# Fitting a nanobody to an archaeal Pcc1-like subunit

A lone arginine stands out in a site rich in glutamates, where a helical stretch runs beside a sheet of strands. It belongs to our target, the KEOPS complex Pcc1-like subunit from Candidatus Bathyarchaeota archaeon. The binder is a 122-residue nanobody.

Target: MERVDPSGPVYAEITIDLPGDLADVMEGSLAPEVERPTSERSQVEVVAGEGKLVIRIKASDVAALRAAVNSYLRWVGAILDVVGSIE

Starting nanobody: QVQLQESGGGLVQAGGSLRLSCAASGTSSSISYAGWYRQAPGKEREFVATIRGSGRTKYADSVKGRFTISRDNAKNTVYLQMNSLKPEDTAVYYCAVREISESLFEDEFPYWGQGTQVTVSS

Predicted complex (target, then binder):
């Protein structure tokens, strides 16, 4: 089948301003999940720099995008909770 | 446009060490992800090491424990310390970088150096 799918891949970019050291901690904590081999309907990349954490998502459809966004934001929240409890 | 200049290659005996440097110029934002790749004659370019903005590193199995990737953000420079070199490490070594503004995914790099030759004699 050679039909062009009008819903094609969808993208999101999430930028979170964080104090510099915290952005680096967050990127290091999320990177193993990003680096894991996957057959999932999404690809994710995480990078840090300039006091920012940037999460980029490419997904096959909106449902996959929503799932990935929700997962990574939940992980960000959990990591921030752990960092706050150690202080 | 980002331009990359590798240096530090050369001829070394097996068991020796070399330190490669990759200086980046023309950057418009922070380097968020960088790596070293190598290509031996007649073979495909292969992954050697990467380093993220966080300092998290990843290595090919063949170099793990012998090579160390590092970076100096103030100098916009990425390094590869190569210890316990073997004849199998002989290749042209390329550095690659990605700025934080690029919408790319793991192992995708828009900017590559011209390469530096590393030759390990037995």
């Amino acid at each position: 089948m050679e039909r062009v799918d009008p819903s094609g891949p969808v993208y999101a970019e999430i930028t979170i301003d964080l104090p510099g050291d915290l952005a680096d901690v967050m990127e290091g904590s999320l990177a193993p999940e990003v680096e894991r081999p996957t057959s999932e309907r999404s690809q994710v990349e995480v990078v840090a720099g300039e006091g920012k954490l940037v999460i980029r998502i490419k997904a096959s459809d909106v449902a996959a995008l929503r799932a990935a966004v929700n997962s990574y934001l939940r992980w960000v929240g959990a990591i921030l909770d752990v960092v706050g409890s150690i202080e | 446009q980002v331009q990359l200049q590798e240096s530090g290659g050369g001829l070394v005996q097996a068991g020796g060490s070399l330190r490669l440097s990759c200086a980046a110029s023309g950057t418009s934002s922070s380097i968020s992800y960088a790596g070293w790749y190598r290509q031996a004659p007649g073979k495909e370019r292969e992954f050697v090491a990467t380093i993220r903005g966080s300092g998290r590193t990843k290595y090919a199995d063949s170099v793990k424990g012998r090579f160390t990737i590092s970076r100096d953000n103030a100098k916009n420079t990425v390094y590869l310390q190569m210890n316990s070199l073997k004849p199998e490490d002989t290749a042209v070594y390329y550095c690659a970088v990605r700025e934080i503004s690029e919408s790319l995914f793991e192992d995708e790099f828009p900017y590559w150096g011209q390469g530096t030759q590393v030759t390990v004699s037995s």

Numbering is sequential along each chain rather than by an antibody scheme. At each step, a script makes substitutions in the incumbent, the best design so far. All structures and binding effects here are computed rather than measured.

## Step 1: R56Q+E102S+S103K

Binder R56, in CDR2, lies against target A31 and P32 and forms a salt bridge with E35. In CDR3, E102 makes a backbone hydrogen bond to the target's own R56, and S103 bonds to target E13. Will these substitutions let the binder engage more strongly?

Prediction: No, far less strongly. The variant cannot be placed reliably, so contacts offer no explanation.

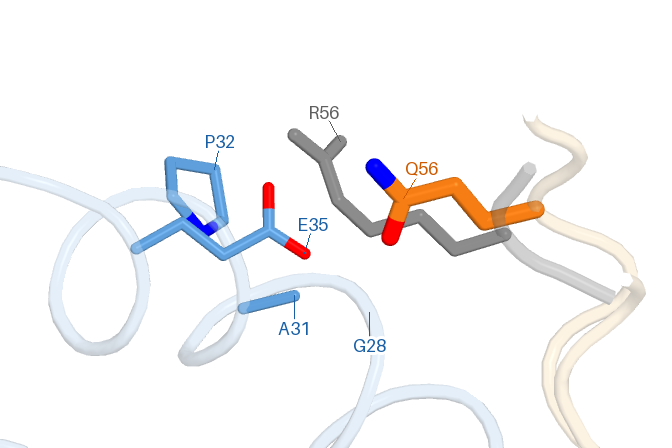
R56Q near target A31, P32 and E35, with the old side chain gray, the new one orange and target residues blue. Only one of the repeated predictions is pictured each time, with dashes for its possible hydrogen bonds; the description keeps to bonds found in a majority of the models.

## Step 2: G53H+R98K+L104G

G53 in CDR2 only grazes target D24, E27 and A48. In CDR3, R98 pairs with target E45, while L104 brushes target E45 and R56. Does this trio affect binding at all?

Prediction: Yes, it strengthens it, and the variant becomes the incumbent. H53 hydrogen-bonds to target D24 and rests against A48 and G49. K98 keeps the salt bridge to target E45, though binder R52 loses its own. Histidine plausibly fills space that glycine left empty, but its effect is not isolated.

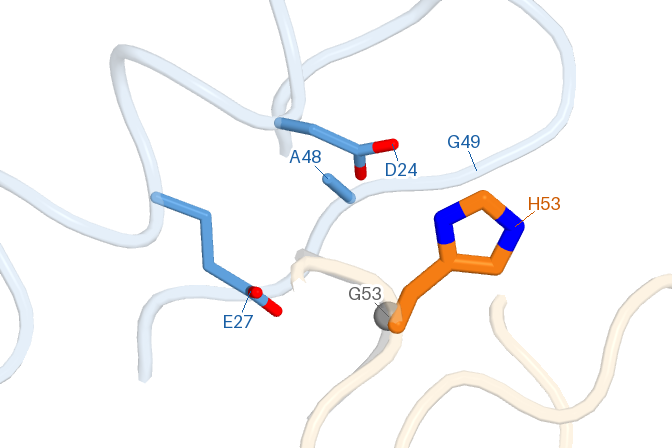
G53H beside target D24, E27, A48 and G49.

## Step 3: S30A+H53N

S30 in CDR1 touches target E50 and makes a backbone hydrogen bond to it. H53 spans target D24, A48 and G49. What is the verdict on replacing both?

Prediction: Strongly detrimental. A30 preserves serine's contacts. N53 still bonds to target D24 and adds a bond to the A48 backbone, but leaves G49. The ring's coverage may matter more than an extra hydrogen bond.

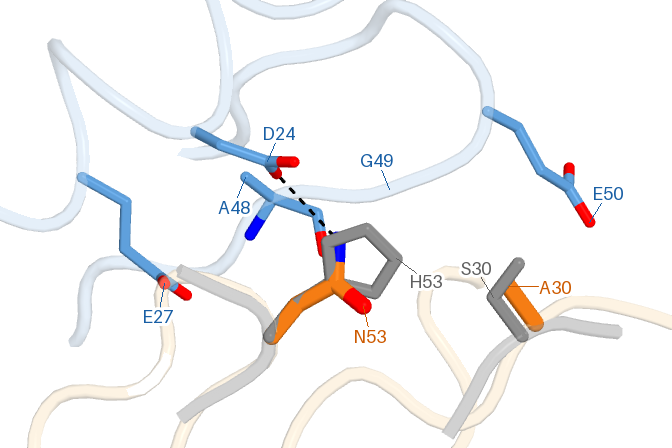
H53N and S30A with target D24, A48, G49 and E50.

## Step 4: I100V+F105L

In CDR3, I100 covers target A48, G49 and V54, while F105 lies across target Q43 to E45 and R56 to K58. Does a variant with smaller side chains here bind less well than the incumbent?

Prediction: Yes, less well. V100 loses target A48 and V54, and L105 gains target Y11 but gives up Q43 to E45. Both probably cover too little of the sheet.

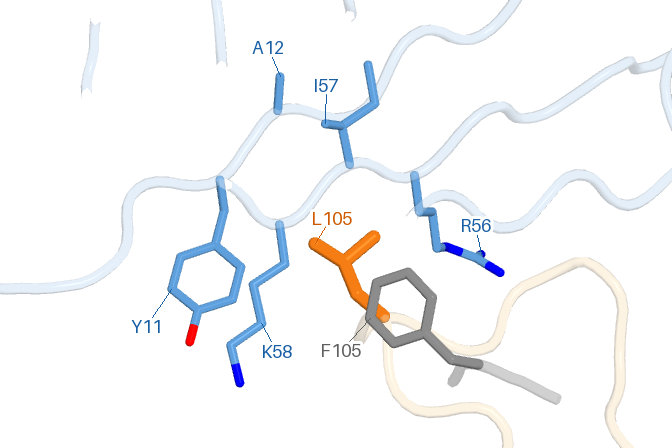
F105L near target Y11, R56, I57 and K58, with the old binder laid onto the new pose.

## Step 5: S32F+I100F+S101N

S32 in CDR1 meets target V47, I100 sits over target A48, G49 and V54, and S101 skims target R56. Will these larger residues give a stronger grip?

Prediction: No, a much weaker one. No dependable structure emerges, so crowding by the new rings is only a guess.

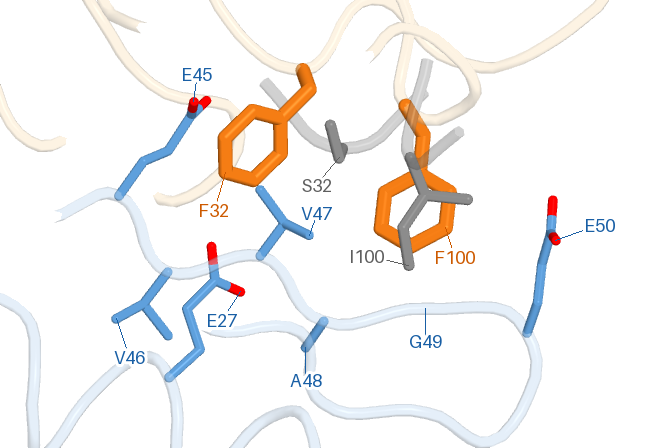
I100F and S32F along target E45 to E50.

## Step 6: R56Y+D107G

Binder R56 now touches target P32 and pairs with E35. D107 in CDR3 has no lasting target contact. Does changing them do anything to binding?

Prediction: Yes, it strengthens it, and both substitutions carry forward. Y56 gives up the salt bridge and lies against target A31 and P32, while I100 gains target K52. An aromatic ring plausibly suits the nonpolar alanine and proline, although G107 could help by altering the loop.

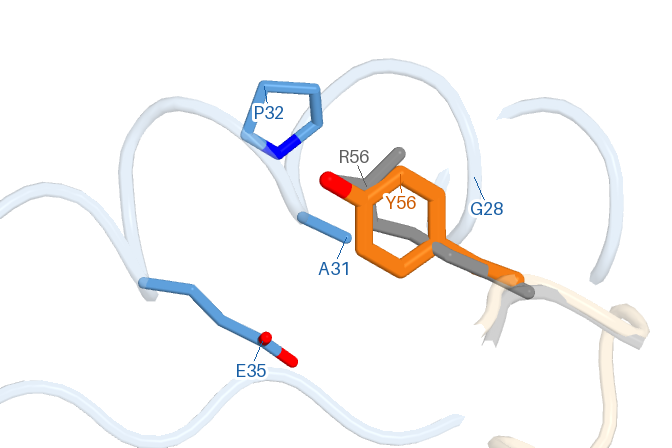
R56Y beside target G28, A31, P32 and E35.

## Step 7: H53Q+S54V

H53 bonds to target D24 and covers A48 and G49. Its neighbour S54 nestles against target D24 and E27, hydrogen-bonding to E27 through both backbone and side chain. What is the verdict on this pair?

Prediction: Highly detrimental. Q53 retains only target D24. V54, which has no hydroxyl, loses the bonds to target E27, and S30 lets go of target E50. The damage is probably shared.

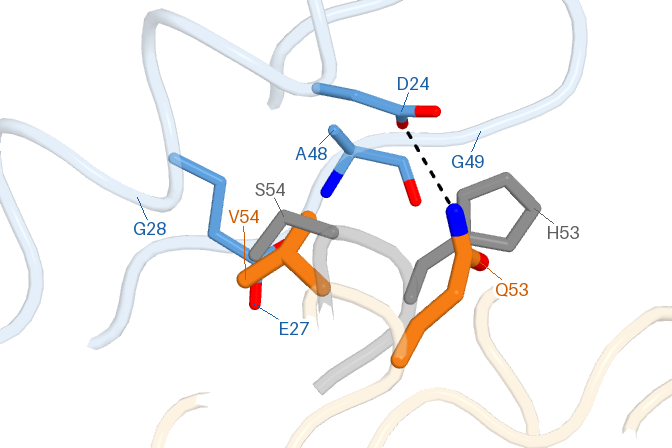
S54V and H53Q near target D24, E27, A48 and G49.

## Step 8: S28T+H53R

S28 in CDR1 makes no persistent contact, whereas H53 reaches acidic D24 as well as A48 and G49 on the target. Does this variant bind less well than the incumbent?

Prediction: Yes, far less well. T28 stays uninvolved. R53 forms a salt bridge with target D24 but abandons A48 and G49, and S30 loses target E50. Matching the charge apparently cannot make up for a poorer fit.

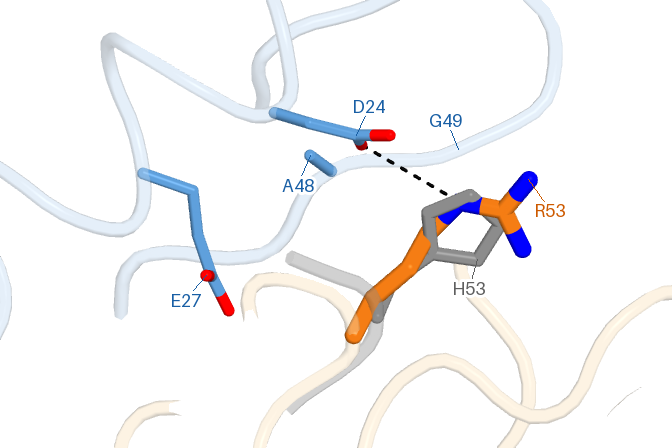
H53R with target D24, E27, A48 and G49.

## Step 9: R52Y+G104L

Binder R52 in CDR2 forms salt bridges with target E27 and E35, touches A31 and bonds to the V46 backbone. G104, which here returns to leucine, hardly reaches target E45. Will the binder engage more strongly?

Prediction: Yes, more strongly, making this the incumbent. Y52 rests on target E27 and A31 and hydrogen-bonds to E35. L104 adds a backbone bond to target E45, and new bonds link S29 to target E50 and H53 to target E27. The loops may seat better overall, through either substitution or both.

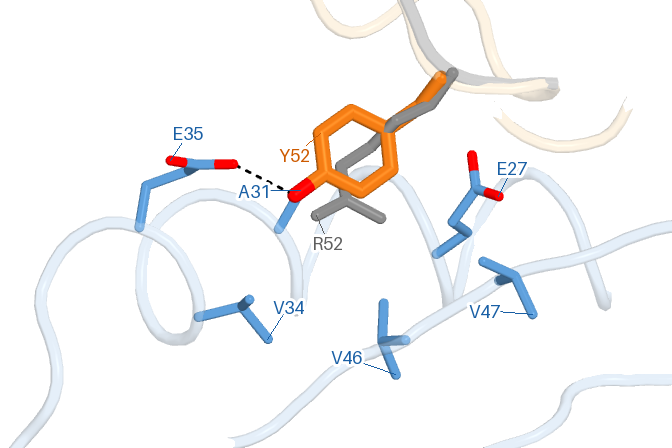
R52Y among target E27, A31, E35 and V46.

## Step 10: H53R+S103Y

H53 now contacts target D24, E27, A48 and G49, while S103 only brushes target E45 and R56. Do these substitutions change binding at all?

Prediction: Yes, they weaken it greatly. There is no trustworthy structure to interpret, though H53R was also part of the loss in step 8.

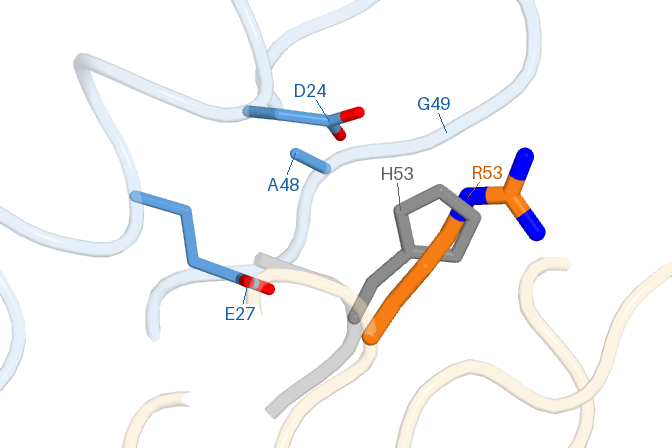
H53R near target D24, E27, A48 and G49.

## Step 11: H53S+K98R

H53 bonds to target D24 and E27 while covering A48 and G49. K98 now sits near the like charge of target R56. What is the verdict on serine and arginine here?

Prediction: Very detrimental. S53 keeps the hydrogen bonds but not the packing. R98 bridges to target E45 yet remains near target R56. Polar contacts appear elsewhere too, so the missing ring is a likely suspect.

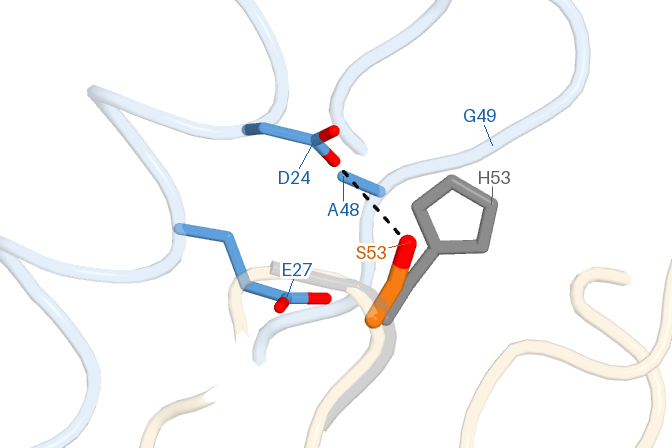
H53S beside target D24, E27, A48 and G49.

## Step 12: S54H+Y56F

S54 hydrogen-bonds to target E27, and Y56 covers target A31 and P32. Does this variant bind less well than the incumbent?

Prediction: Yes, much less well. Its placement is uncertain. Histidine may be too bulky beside the helix, but the loss of tyrosine's hydroxyl could also matter.

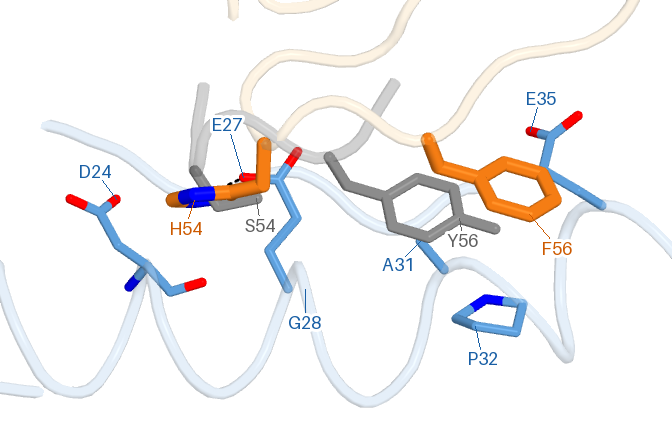
S54H and Y56F along target D24, E27, A31 and P32.

## Step 13: S32Y+K98Q

S32 touches target V47, and K98 lies close to the positive target R56. Will enlarging the first and neutralizing the second strengthen binding?

Prediction: No, binding is far weaker. The complex takes no reliable shape, leaving the cause open. As in step 5, a large ring at binder position 32 may lack room.

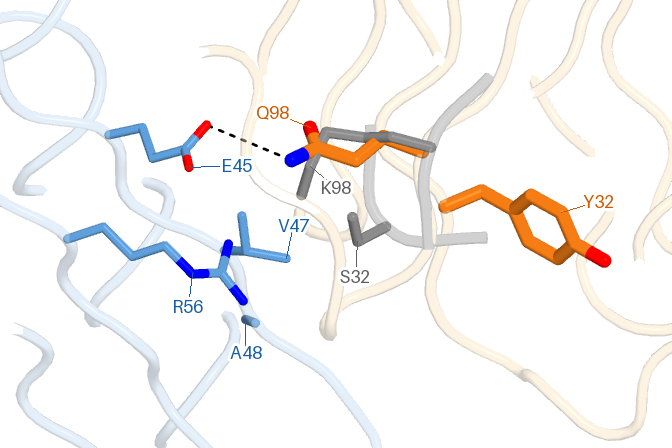
S32Y and K98Q with target E45, V47, A48 and R56.

## Step 14: I100S+F105W

I100 now covers target V47 to E50, K52 and V54. F105 spans target Y11, Q43 to E45 and R56 to K58. Does this pair do anything to binding?

Prediction: Yes, it weakens it sharply. S100 keeps only its backbone bond to target R56, whereas W105 retains everything except target V44. That suggests lost hydrophobic packing at position 100 is the larger cost.

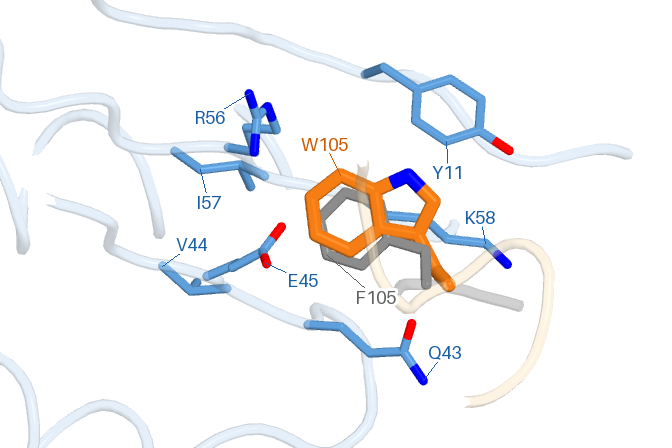
F105W amid target Y11, Q43 to E45 and R56 to K58.

## Step 15: Y52P+I100T+F105L

Y52 contacts target E27, A31 and E35 on the helical side, while I100 and F105 cover the strands. What is the verdict on changing all three?

Prediction: Severely detrimental. No credible arrangement is found, so blame cannot be assigned. Shrinking these side chains may loosen both halves of the interface.

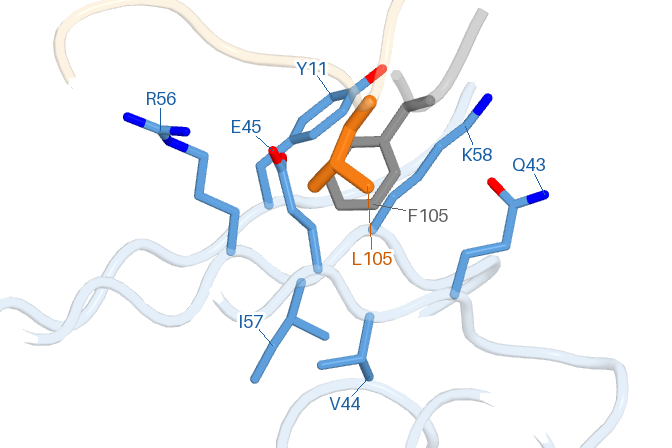
F105L with target Y11, Q43 to E45 and R56 to K58.

## Step 16: S32Q+Y56I

S32 sits against target V47, and Y56 against target A31 and P32. Does this variant bind less well than the incumbent?

Prediction: Yes, by a wide margin. Q32 only skims target A48 to E50, and I56 shifts to target G28. Binder Y52 and K58 both lose their bonds to target E35, suggesting that CDR2 sits less snugly.

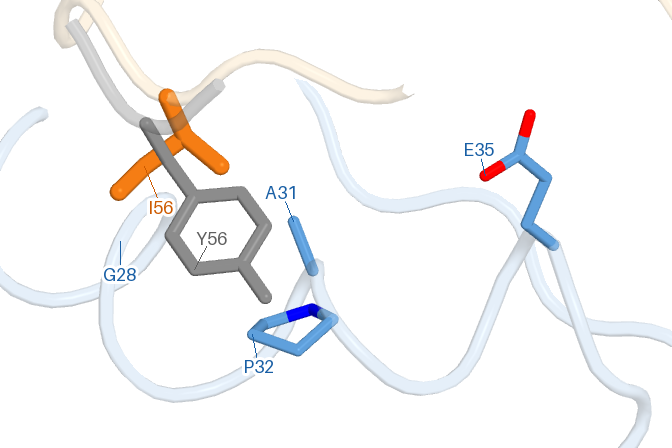
Y56I near target G28, A31, P32 and E35.

## Step 17: Y56N+E102M+F105L

Y56 covers target A31 and P32, E102 bonds through its backbone to target R56, and F105 lies across the sheet. Will these replacements let the binder engage more strongly?

Prediction: No, far less strongly. The structure is too uncertain to say why, though removing both aromatic rings plausibly costs packing.

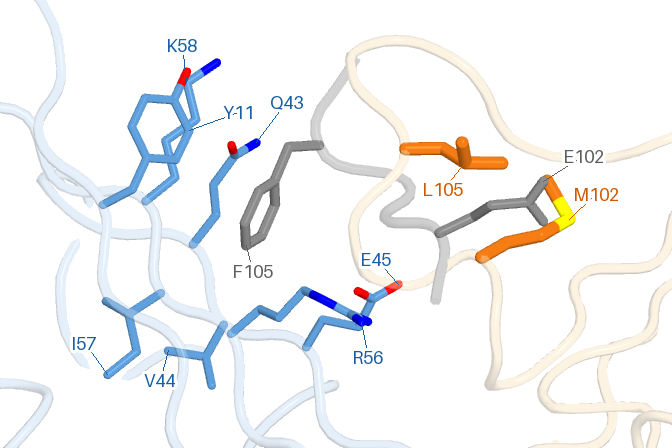
F105L and E102M near target Y11, E45, R56 and K58, with the variant laid onto the earlier design's pose.

## Step 18: I100Y+S103G

I100 covers the target patch from V47 to V54 and makes a backbone bond to target R56. S103 lightly touches target E45 and R56. Do these substitutions affect binding?

Prediction: Yes, they weaken it greatly. Y100 keeps target G49, E50 and V54 but loses the rest, including the backbone bond. G103 only grazes target R56, and S101 loses its bond to that residue. The bulky ring may push CDR3 off the strand.

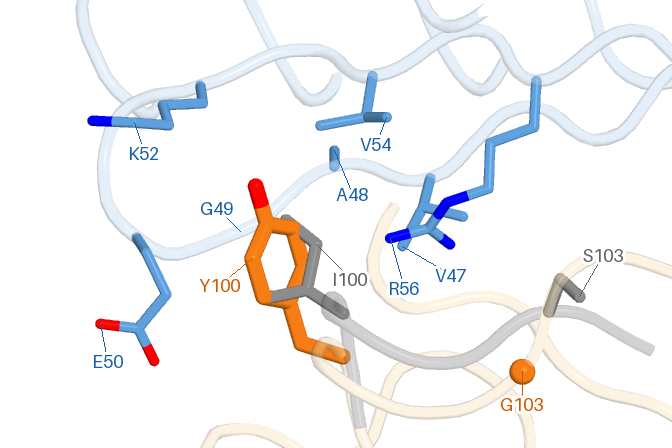
I100Y and S103G beside target V47 to E50, V54 and R56.

## The resulting design: R52Y+G53H+R56Y+R98K+D107G

The best design is the incumbent from step 9. It is predicted to bind far better than the start, with a confidently modelled interface.

Final sequence: QVQLQESGGGLVQAGGSLRLSCAASGTSSSISYAGWYRQAPGKEREFVATIYHSGYTKYADSVKGRFTISRDNAKNTVYLQMNSLKPEDTAVYYCAVKEISESLFEGEFPYWGQGTQVTVSS

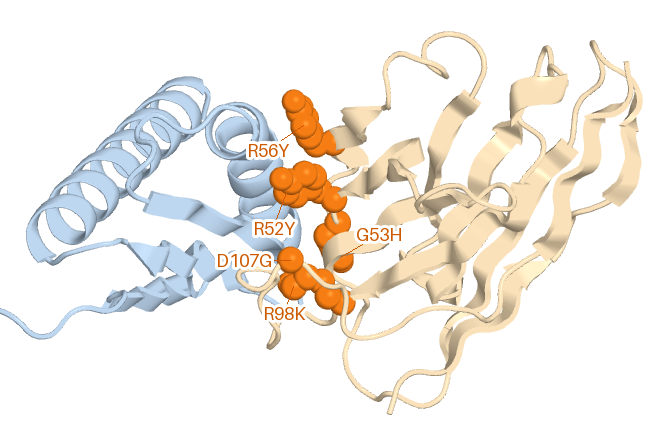
The whole complex, with the target pale blue, the binder pale orange and side chains that differ from the start as orange spheres.

## What this target wants

Substitutions always came in groups, so preferences at single positions are inferences.

Along the helical side, the predictions favor polar rings in CDR2: tyrosine at 52 against target E27, A31 and E35, tyrosine at 56 over target A31 and P32, and histidine at 53 bonding to target D24 while covering A48 and G49. Beside them, a small serine at 54 suits target E27.

On the sheet, they favor isoleucine at binder position 100 and phenylalanine at 105, with the CDR3 backbone bonding to target E45 and R56. In CDR1, serines at 29 and 32 meet target E50 and V47.

They disfavor variants that enlarge binder positions 32 or 54, resize 100 or 105, or replace H53. Acidic as this site is, close packing combined with hydrogen bonds appears to serve better than arginines added for salt bridges.